The target is (S)-ureidoglycine aminohydrolase cupin domain-containing protein, from Mesangiospermae.

Target sequence: MASSTTESSSSSNLRIVVQKNPSESQLNELGIKSWPKWGCSPGKYQLKFDAQETCYLLRGKVKVYPKNSSDETVEFGAGDLVIIPKGLSCTWDVSVAVDKHYKFDSS

Starting nanobody, numbered sequentially along the chain: EVQLVESGGGLVQPGGSLRLSCVGSGRGINKYPRGWYRQAPGQEPEFLARIIGLAVTIYADSVKGRFTISRDLAKSTVYLQMDYLKPEDTAVYYCNAQKDLDDPPAWGQGTQVTVSS

Folding the sequences together gives this model.
Amino acid sequence: MASSTTESSSSSNLRIVVQKNPSESQLNELGIKSWPKWGCSPGKYQLKFDAQETCYLLRGKVKVYPKNSSDETVEFGAGDLVIIPKGLSCTWDVSVAVDKHYKFDSS
Amino acid sequence: EVQLVESGGGLVQPGGSLRLSCVGSGRGINKYPRGWYRQAPGQEPEFLARIIGLAVTIYADSVKGRFTISRDLAKSTVYLQMDYLKPEDTAVYYCNAQKDLDDPPAWGQGTQVTVSS
């Protein structure tokens, strides 16, 4: 049922959600420390998400340019909990190397 | 003991294409993010592409539109399709499996790609 058959190239409903500085109790309830980790060096990257990703940044500074809306630049960094929707294509401009916990939700 | 073996390199003319393969083995190989890097002599390794599960593909901006990463989970194999090759693409190409960030990644031994007329 949770398939990737619904895709919108011009929809504004593909929104990145950023929660600044979630509490330690929230992070513990989510189980962040058991999630796999991922990282990248500074640079520009092209990303496509075929599943929703929830991630928590331990390090990093990122400016995200969604390809569907040039006016909806999103920024996040260390200490942020970020939800990235399934179907998003975007550019990440990484100014401080990223180190984050992540998991995917459409399984 | 994750092990990775690259193949598919060779000599190709400018404007040509190559498809690199990276066969993986070992515990958990299908769960790990897999990536491609290249290194020319005297240069730092350059990130090219990564695939995480079947959920996220990531490309360095410098290869956008020319390189495509994909994987076949049944064969534990990751591919790099390289199109419109230029002499500047000449390098040894490496694949890796990024276990935990606290663990060193596993690397293959590399495959040479030479783009020359």
């Amino acid at each position: 049922m949770a398939s990737s058959t619904t895709e919108s190239s011009s929809s504004s409903n593909l929104r990145i959600v950023v929660q600044k500085n979630p509490s330690e109790s929230q992070l513990n309830e989510l189980g962040i420390k058991s999630w796999p980790k991922w990282g990248c060096s500074p640079g520009k990257y092209q990303l496509k998400f075929d599943a929703q990703e929830t991630c928590y940044l331990l390090r990093g500074k990122v400016k995200v340019y969604p390809k569907n809306s040039s006016d909806e630049t999103v920024e996040f960094g260390a200490g942020d909990l970020v939800i990235i929707p399934k179907g998003l294509s975007c550019t990440w401009d990484v100014s401080v190397a990223v180190d984050k916990h992540y998991k995917f939700d459409s399984s | 003991e994750v092990q990775l073996v690259e193949s598919g390199g060779g000599l190709v003319q400018p404007g040509g294409s190559l498809r690199l393969s990276c066969v993986g083995s070992g515990r958990g190989i299908n769960k790990y993010p897999r990536g491609w890097y290249r290194q020319a002599p005297g240069q730092e390794p350059e990130f090219l592409a990564r695939i995480i599960g079947l959920a996220v593909t990531i490309y360095a901006d410098s290869v956008k539109g020319r390189f495509t990463i994909s994987r076949d989970l049944a064969k534990s194999t990751v591919y790099l399709q390289m199109d419109y090759l230029k002499p500047e693409d000449t390098a040894v190409y490496y694949c890796n499996a990024q276990k935990d960030l606290d663990d060193p990644p596993a690397w293959g031994q590399g495959t040479q790609v030479t783009v020359s007329s």

All structures and binding effects here are computed predictions, not experimental findings.

Is predicted binding impaired by T57L with Y59N? In the binder's CDR2, Thr57 and Tyr59 make backbone hydrogen bonds to target Lys48 and Gln46, respectively.

Result: Yes, severely, and the starting design remains the baseline. The model cannot place this variant reliably. Both new residues could still make backbone bonds, so their side chains may be unsettling the strand that presents them.

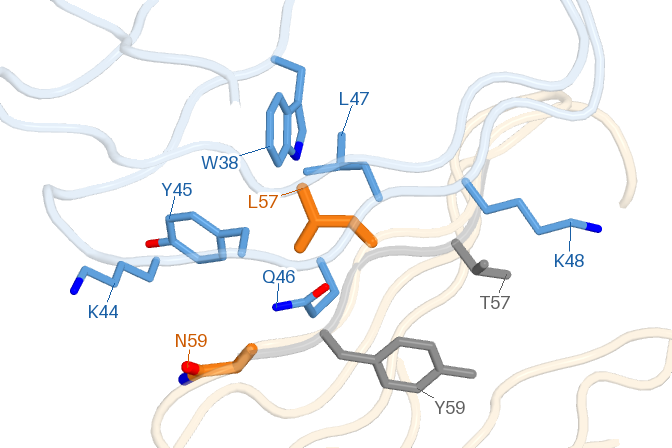
T57L and Y59N near target Gln46 and Lys48, with old side chains in gray, new ones in orange and target residues in blue. Only one of the repeated predictions is pictured each time, with dashes for its possible hydrogen bonds; the text goes by what most predictions agree on, which may be fewer bonds.

Does the variant with I52F, Q98I and L101Y outperform the baseline in predicted binding? Ile52 in CDR2 packs against target Trp38, Tyr102 and Phe104. In CDR3, Gln98 has no consistent contact, while Leu101 rests on target Lys37, Trp38 and Asp99.

Result: No, it underperforms badly, with no dependable binding arrangement. Phenylalanine might crowd the aromatic patch that Ile52 fits, but the three mutations cannot be judged separately.

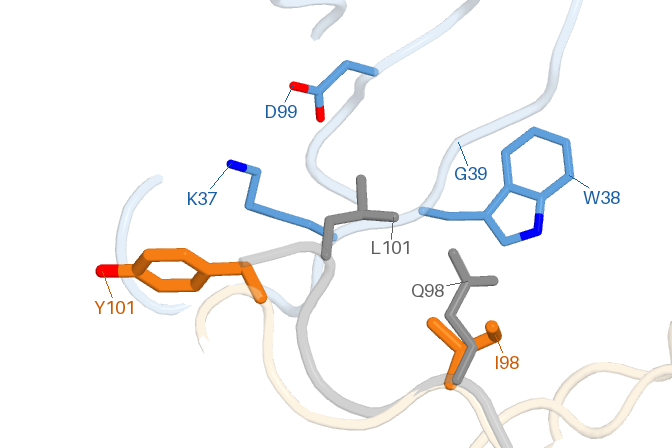
L101Y and Q98I laid onto the earlier design's pose, near target Lys37, Trp38 and Asp99.

How would you characterise the predicted effect of Y59S with L101R? Binder Tyr59 pairs its backbone with target Gln46, and Leu101 lies against target Lys37, Trp38 and Asp99.

Result: Greatly impaired binding, with the nanobody's position left uncertain. Arginine could bring an unwelcome positive charge near target Lys37, or serine could support the strand less well than tyrosine.

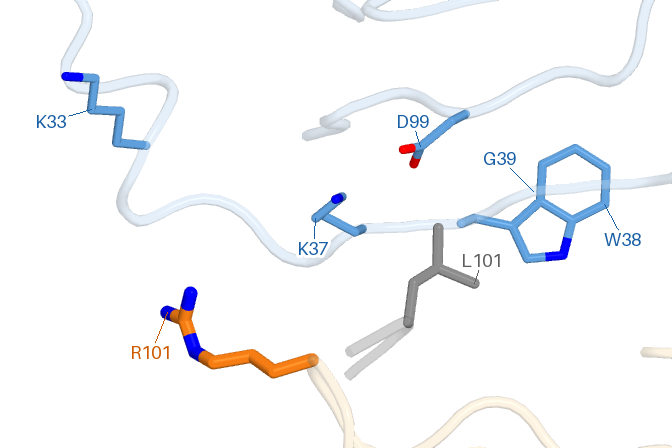
L101R near target Lys37, Trp38 and Asp99.

Is predicted binding impaired by V56L, T57E and L101Y together? In CDR2, Val56 contacts target Phe49 and Phe104, and Thr57 bonds to the backbone of target Lys48. Leu101 meets target Lys37, Trp38 and Asp99.

Result: Not at all; it is enhanced, and this variant becomes the baseline. Leu56 keeps both phenylalanine contacts and also reaches target Leu47, plausibly filling the hydrophobic patch better. Glu57 retains the backbone bond and packs against Lys48, though it sits near the like charge of target Asp50. Tyr101 only grazes Lys37, and binder Ala55 gains a backbone bond to target Ala51. No single mutation can take the credit.

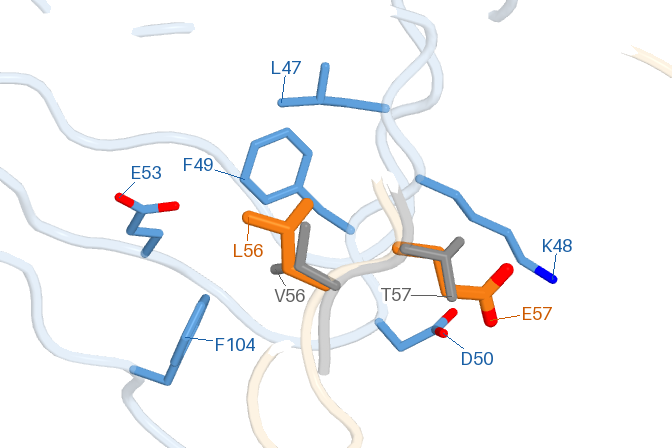
V56L and T57E near target Leu47, Lys48, Phe49, Asp50 and Phe104.

Does the variant with Q98I and D102F outperform the baseline in predicted binding? In this baseline's CDR3, Gln98 brushes target Trp38, and Asp102 has no lasting contact.

Result: No, it falls far short and yields no credible complex. Two polar residues become hydrophobic, which may change how the loop folds.

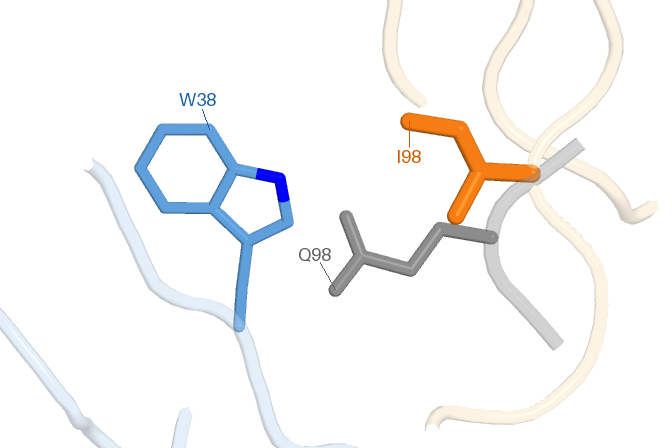
Q98I beside target Trp38.

What is the predicted binding outcome of Q98I alone? Binder Gln98 makes only that glancing contact with target Trp38.

Result: Severely impaired binding, with no trustworthy placement. This mutation is enough to account for the previous loss and may have contributed to the earlier triple variant's. So faint a contact does not explain it; glutamine may instead help shape CDR3.

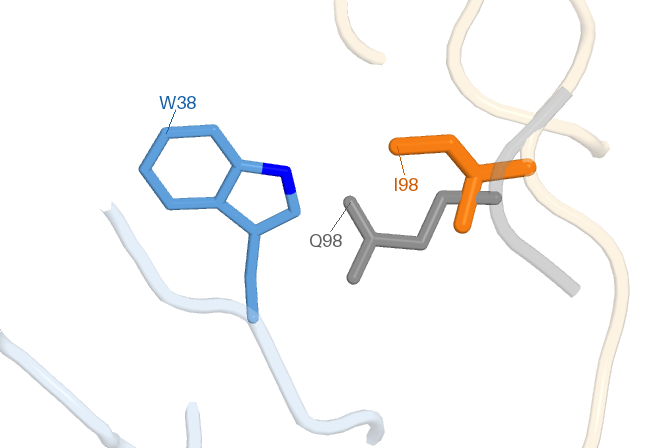
Q98I on its own, beside target Trp38.

Is predicted binding impaired by P33Q, E57N and Y59P? Pro33 in CDR1 just reaches target Tyr102. Binder Glu57 and Tyr59 pack against target Lys48 and Gln46, respectively, and bond to their backbones.

Result: Yes, heavily, and the model settles on no clear arrangement. Proline lacks a backbone hydrogen to donate and could break the strand pairing at position 59, although the other mutations may contribute.

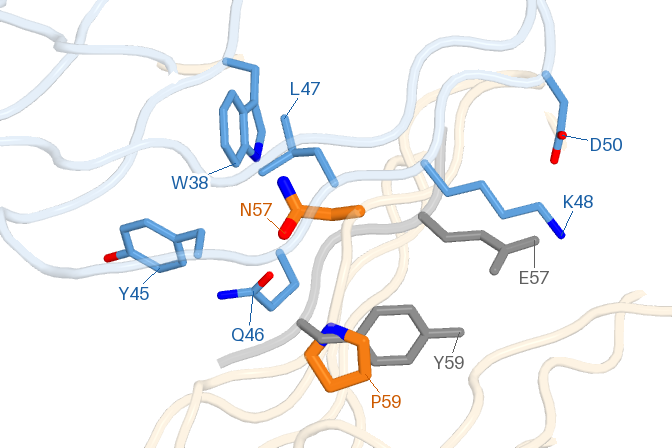
E57N and Y59P laid onto the earlier design's pose, near target Gln46, Lys48 and Asp50.

Does the P33N variant outperform the baseline in predicted binding? Binder Pro33 has just a light contact with target Tyr102.

Result: Yes, it outperforms, and Asn33 is carried forward. Its own contact is equally light, and the gains appear in CDR3: Tyr101 packs against target Trp38 and Gly39, and Asp102 forms a salt bridge with target Lys37. Releasing proline's backbone constraint may let the neighbouring loops settle more favorably.

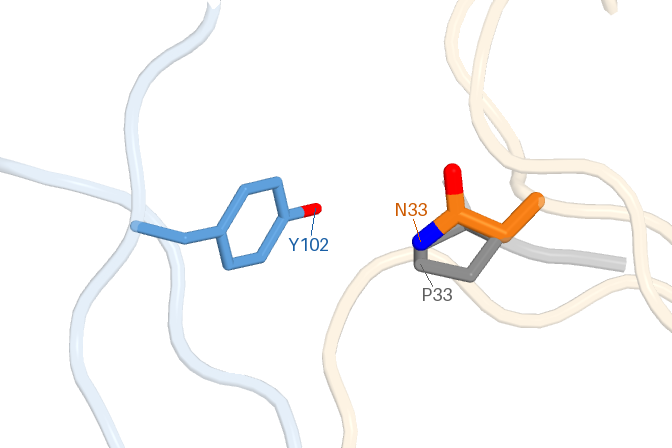
P33N beside target Tyr102.

How would you characterise the predicted effect of I58H? Ile58 in CDR2 packs against target Tyr45 and Leu47.

Result: Strongly impaired binding. His58 touches the same residues, but binder Phe47 loses target Tyr45, and binder Ile52 loses target Phe104. Binder Ala55 now packs against target Asp50 and Ala51 but gives up its backbone bond to the latter. A flat, polar ring probably fits this hydrophobic spot poorly and shifts the surrounding interface.

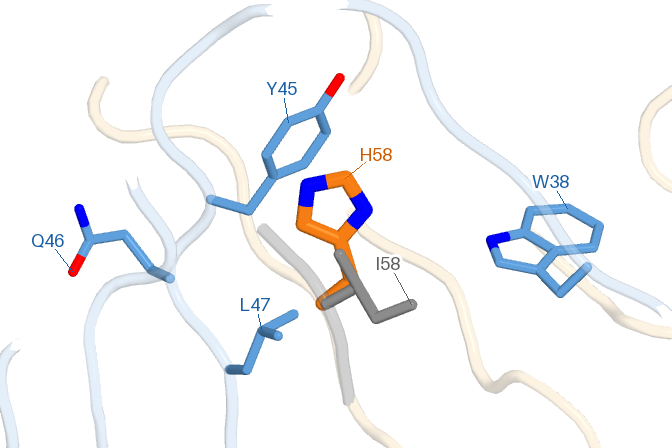
I58H near target Trp38, Tyr45 and Leu47.

Is predicted binding impaired by L56F? Binder Leu56 nestles against target Leu47, Phe49 and Phe104.

Result: Yes, sharply, and no reliable complex emerges. Since valine and leucine are both accommodated here, the rigid aromatic ring is probably too bulky.

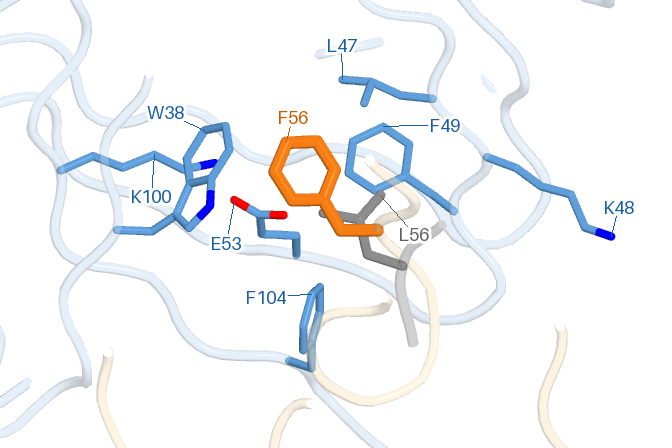
L56F near target Leu47, Phe49 and Phe104.

Does the variant with A55P, L56T and D100E outperform the baseline in predicted binding? Ala55 in CDR2 contacts target Phe104 and bonds to the backbones of target Asp50 and Ala51. Leu56 sits against target Leu47, Phe49 and Phe104, while Asp100 in CDR3 skims target Pro36 and Lys37.

Result: No, it does far worse and cannot be positioned with confidence. Proline could disrupt the backbone bonding, and threonine offers less hydrophobic surface than leucine, but neither effect is isolated.

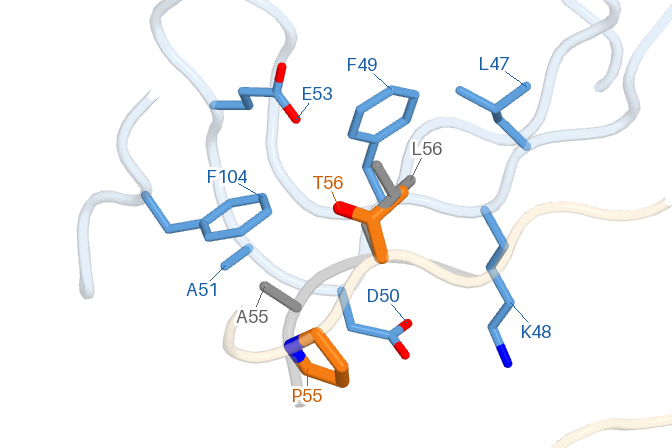
A55P and L56T near target Leu47, Phe49, Asp50, Ala51 and Phe104.

What is the predicted binding outcome of E57G with D100A? Binder Glu57 bonds to and packs against target Lys48, close to target Asp50. Binder Asp100 lightly touches target Pro36 and Lys37.

Result: Greatly impaired binding, without a convincing arrangement. Glycine may loosen the paired strand, and alanine removes a negative charge near Lys37. Either could matter.

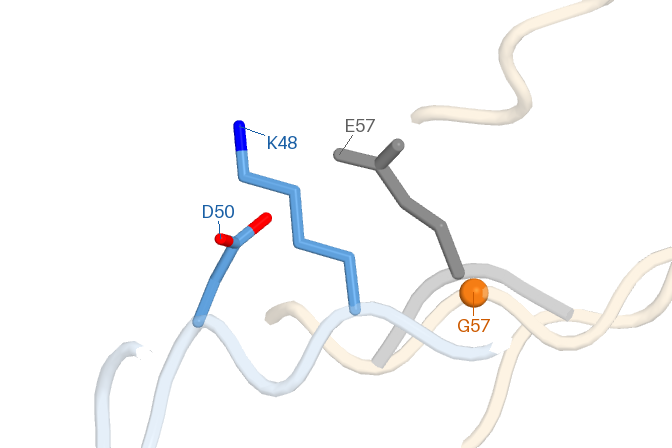
E57G near target Lys48 and Asp50.

Is predicted binding impaired by L54E with L56F? In CDR2, Leu54 grazes target Asp50, and Leu56 contacts target Leu47, Phe49 and Phe104.

Result: Yes, severely, and the placement is unresolved. L56F causes such a loss alone, so this says little about Glu54, beyond its failure to compensate.

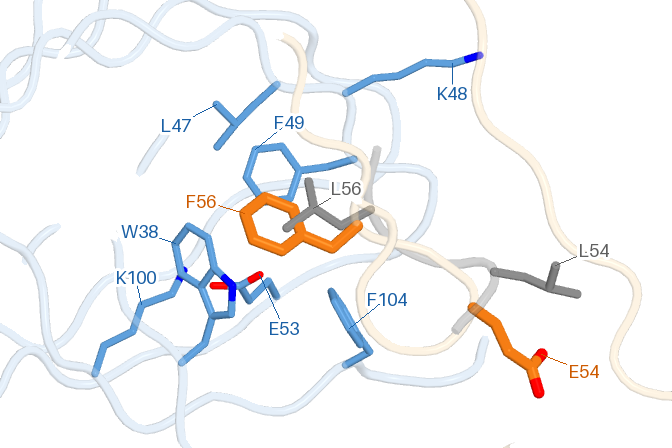
L56F and L54E, with target Leu47, Phe49 and Phe104 drawn.

Does the variant with N33W and R50G outperform the baseline in predicted binding? Asn33 in CDR1 brushes target Tyr102, and Arg50 in CDR2 only just meets target Trp38.

Result: Yes, it outperforms and becomes the baseline. Trp33 packs against target Trp38, while Gly50 has no regular contact and binder Ile52 loses its hold on Trp38. Binder Tyr101 and Asp102 both gain packing against target Lys37, and Tyr101 also bonds to its backbone. Removing arginine may make room for the large tryptophan ring, though neither mutation is tested alone.

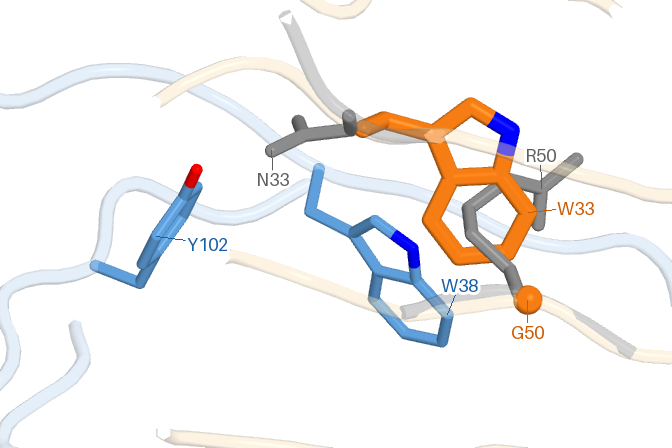
N33W and R50G near target Trp38 and Tyr102.

How would you characterise the predicted effect of I58L? Binder Ile58 now rests against target Trp38, Tyr45 and Leu47.

Result: Impaired binding, so isoleucine stays. Leu58 keeps all three partners, so the contacts do not explain the drop. Isoleucine's branching close to the backbone may suit the strand or the local fit better.

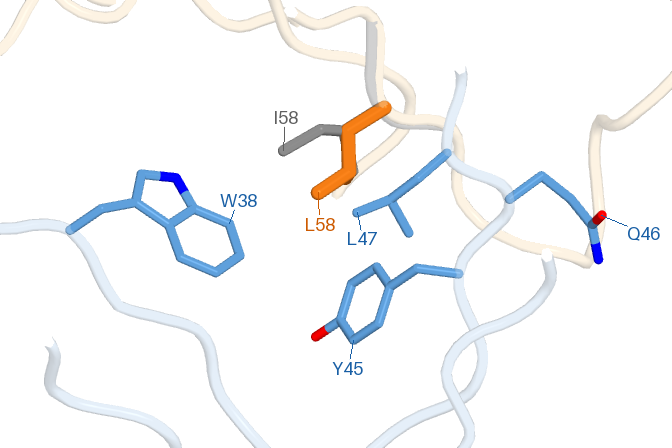
I58L near target Trp38, Tyr45 and Leu47.

Is predicted binding impaired by E57T? Binder Glu57 makes a backbone bond with target Lys48 and packs against it, near the negative charge of target Asp50.

Result: No, it is essentially preserved, and the baseline keeps Glu57. Threonine retains the backbone bond while shedding both the packing and the charge conflict. Those effects may cancel, or both may be minor.

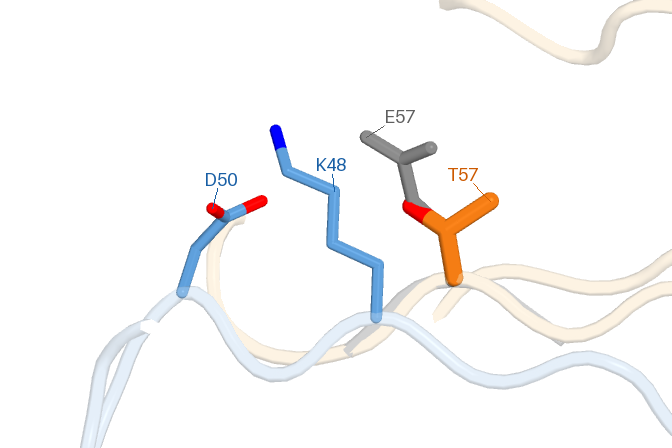
E57T near target Lys48 and Asp50.

The best design carries P33W, R50G, V56L, T57E and L101Y. It is predicted to bind far better than the starting nanobody, with a confidently modelled interface.

Final sequence: EVQLVESGGGLVQPGGSLRLSCVGSGRGINKYWRGWYRQAPGQEPEFLAGIIGLALEIYADSVKGRFTISRDLAKSTVYLQMDYLKPEDTAVYYCNAQKDYDDPPAWGQGTQVTVSS

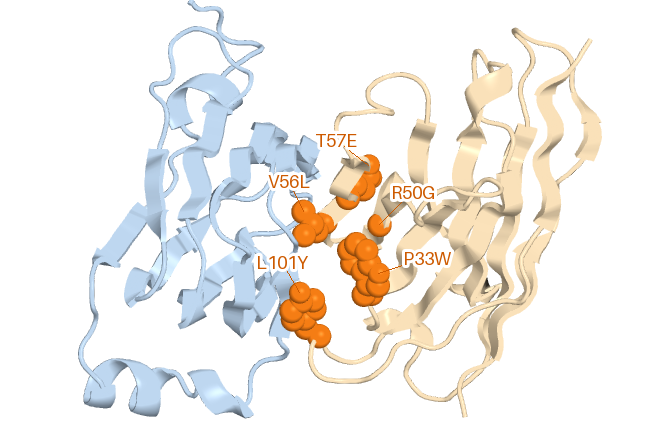
The whole final complex, with the target in pale blue, the binder in pale orange and side chains that differ from the start as orange spheres.

What does this target want from a binder? The predictions favor a strand that pairs with the target's backbone from Lys44 to Ala51, using binder Ala55, Glu57, Tyr59 and framework Asp61. Glutamate and threonine serve about equally at position 57.

Beside that strand, they favor aliphatic side chains of the proper shape: binder Ile52 against target Tyr102 and Phe104, Leu56 against target Leu47, Phe49 and Phe104, and Ile58 against target Trp38, Tyr45 and Leu47. Framework Phe47 also covers target Tyr45. Around target Lys37 and Trp38, the preferred combination is aromatic and acidic: binder Trp33, accompanied by Gly50, meets Trp38, Tyr101 spans both residues, and Asp100 and Asp102 engage Lys37.

The predictions argue against phenylalanine at binder position 56, histidine or leucine at 58, and isoleucine at 98, and they prefer asparagine to proline at 33. Replacing Tyr59, or putting proline or glycine into the pairing strand, also looks risky, though that evidence comes only from variants with several mutations.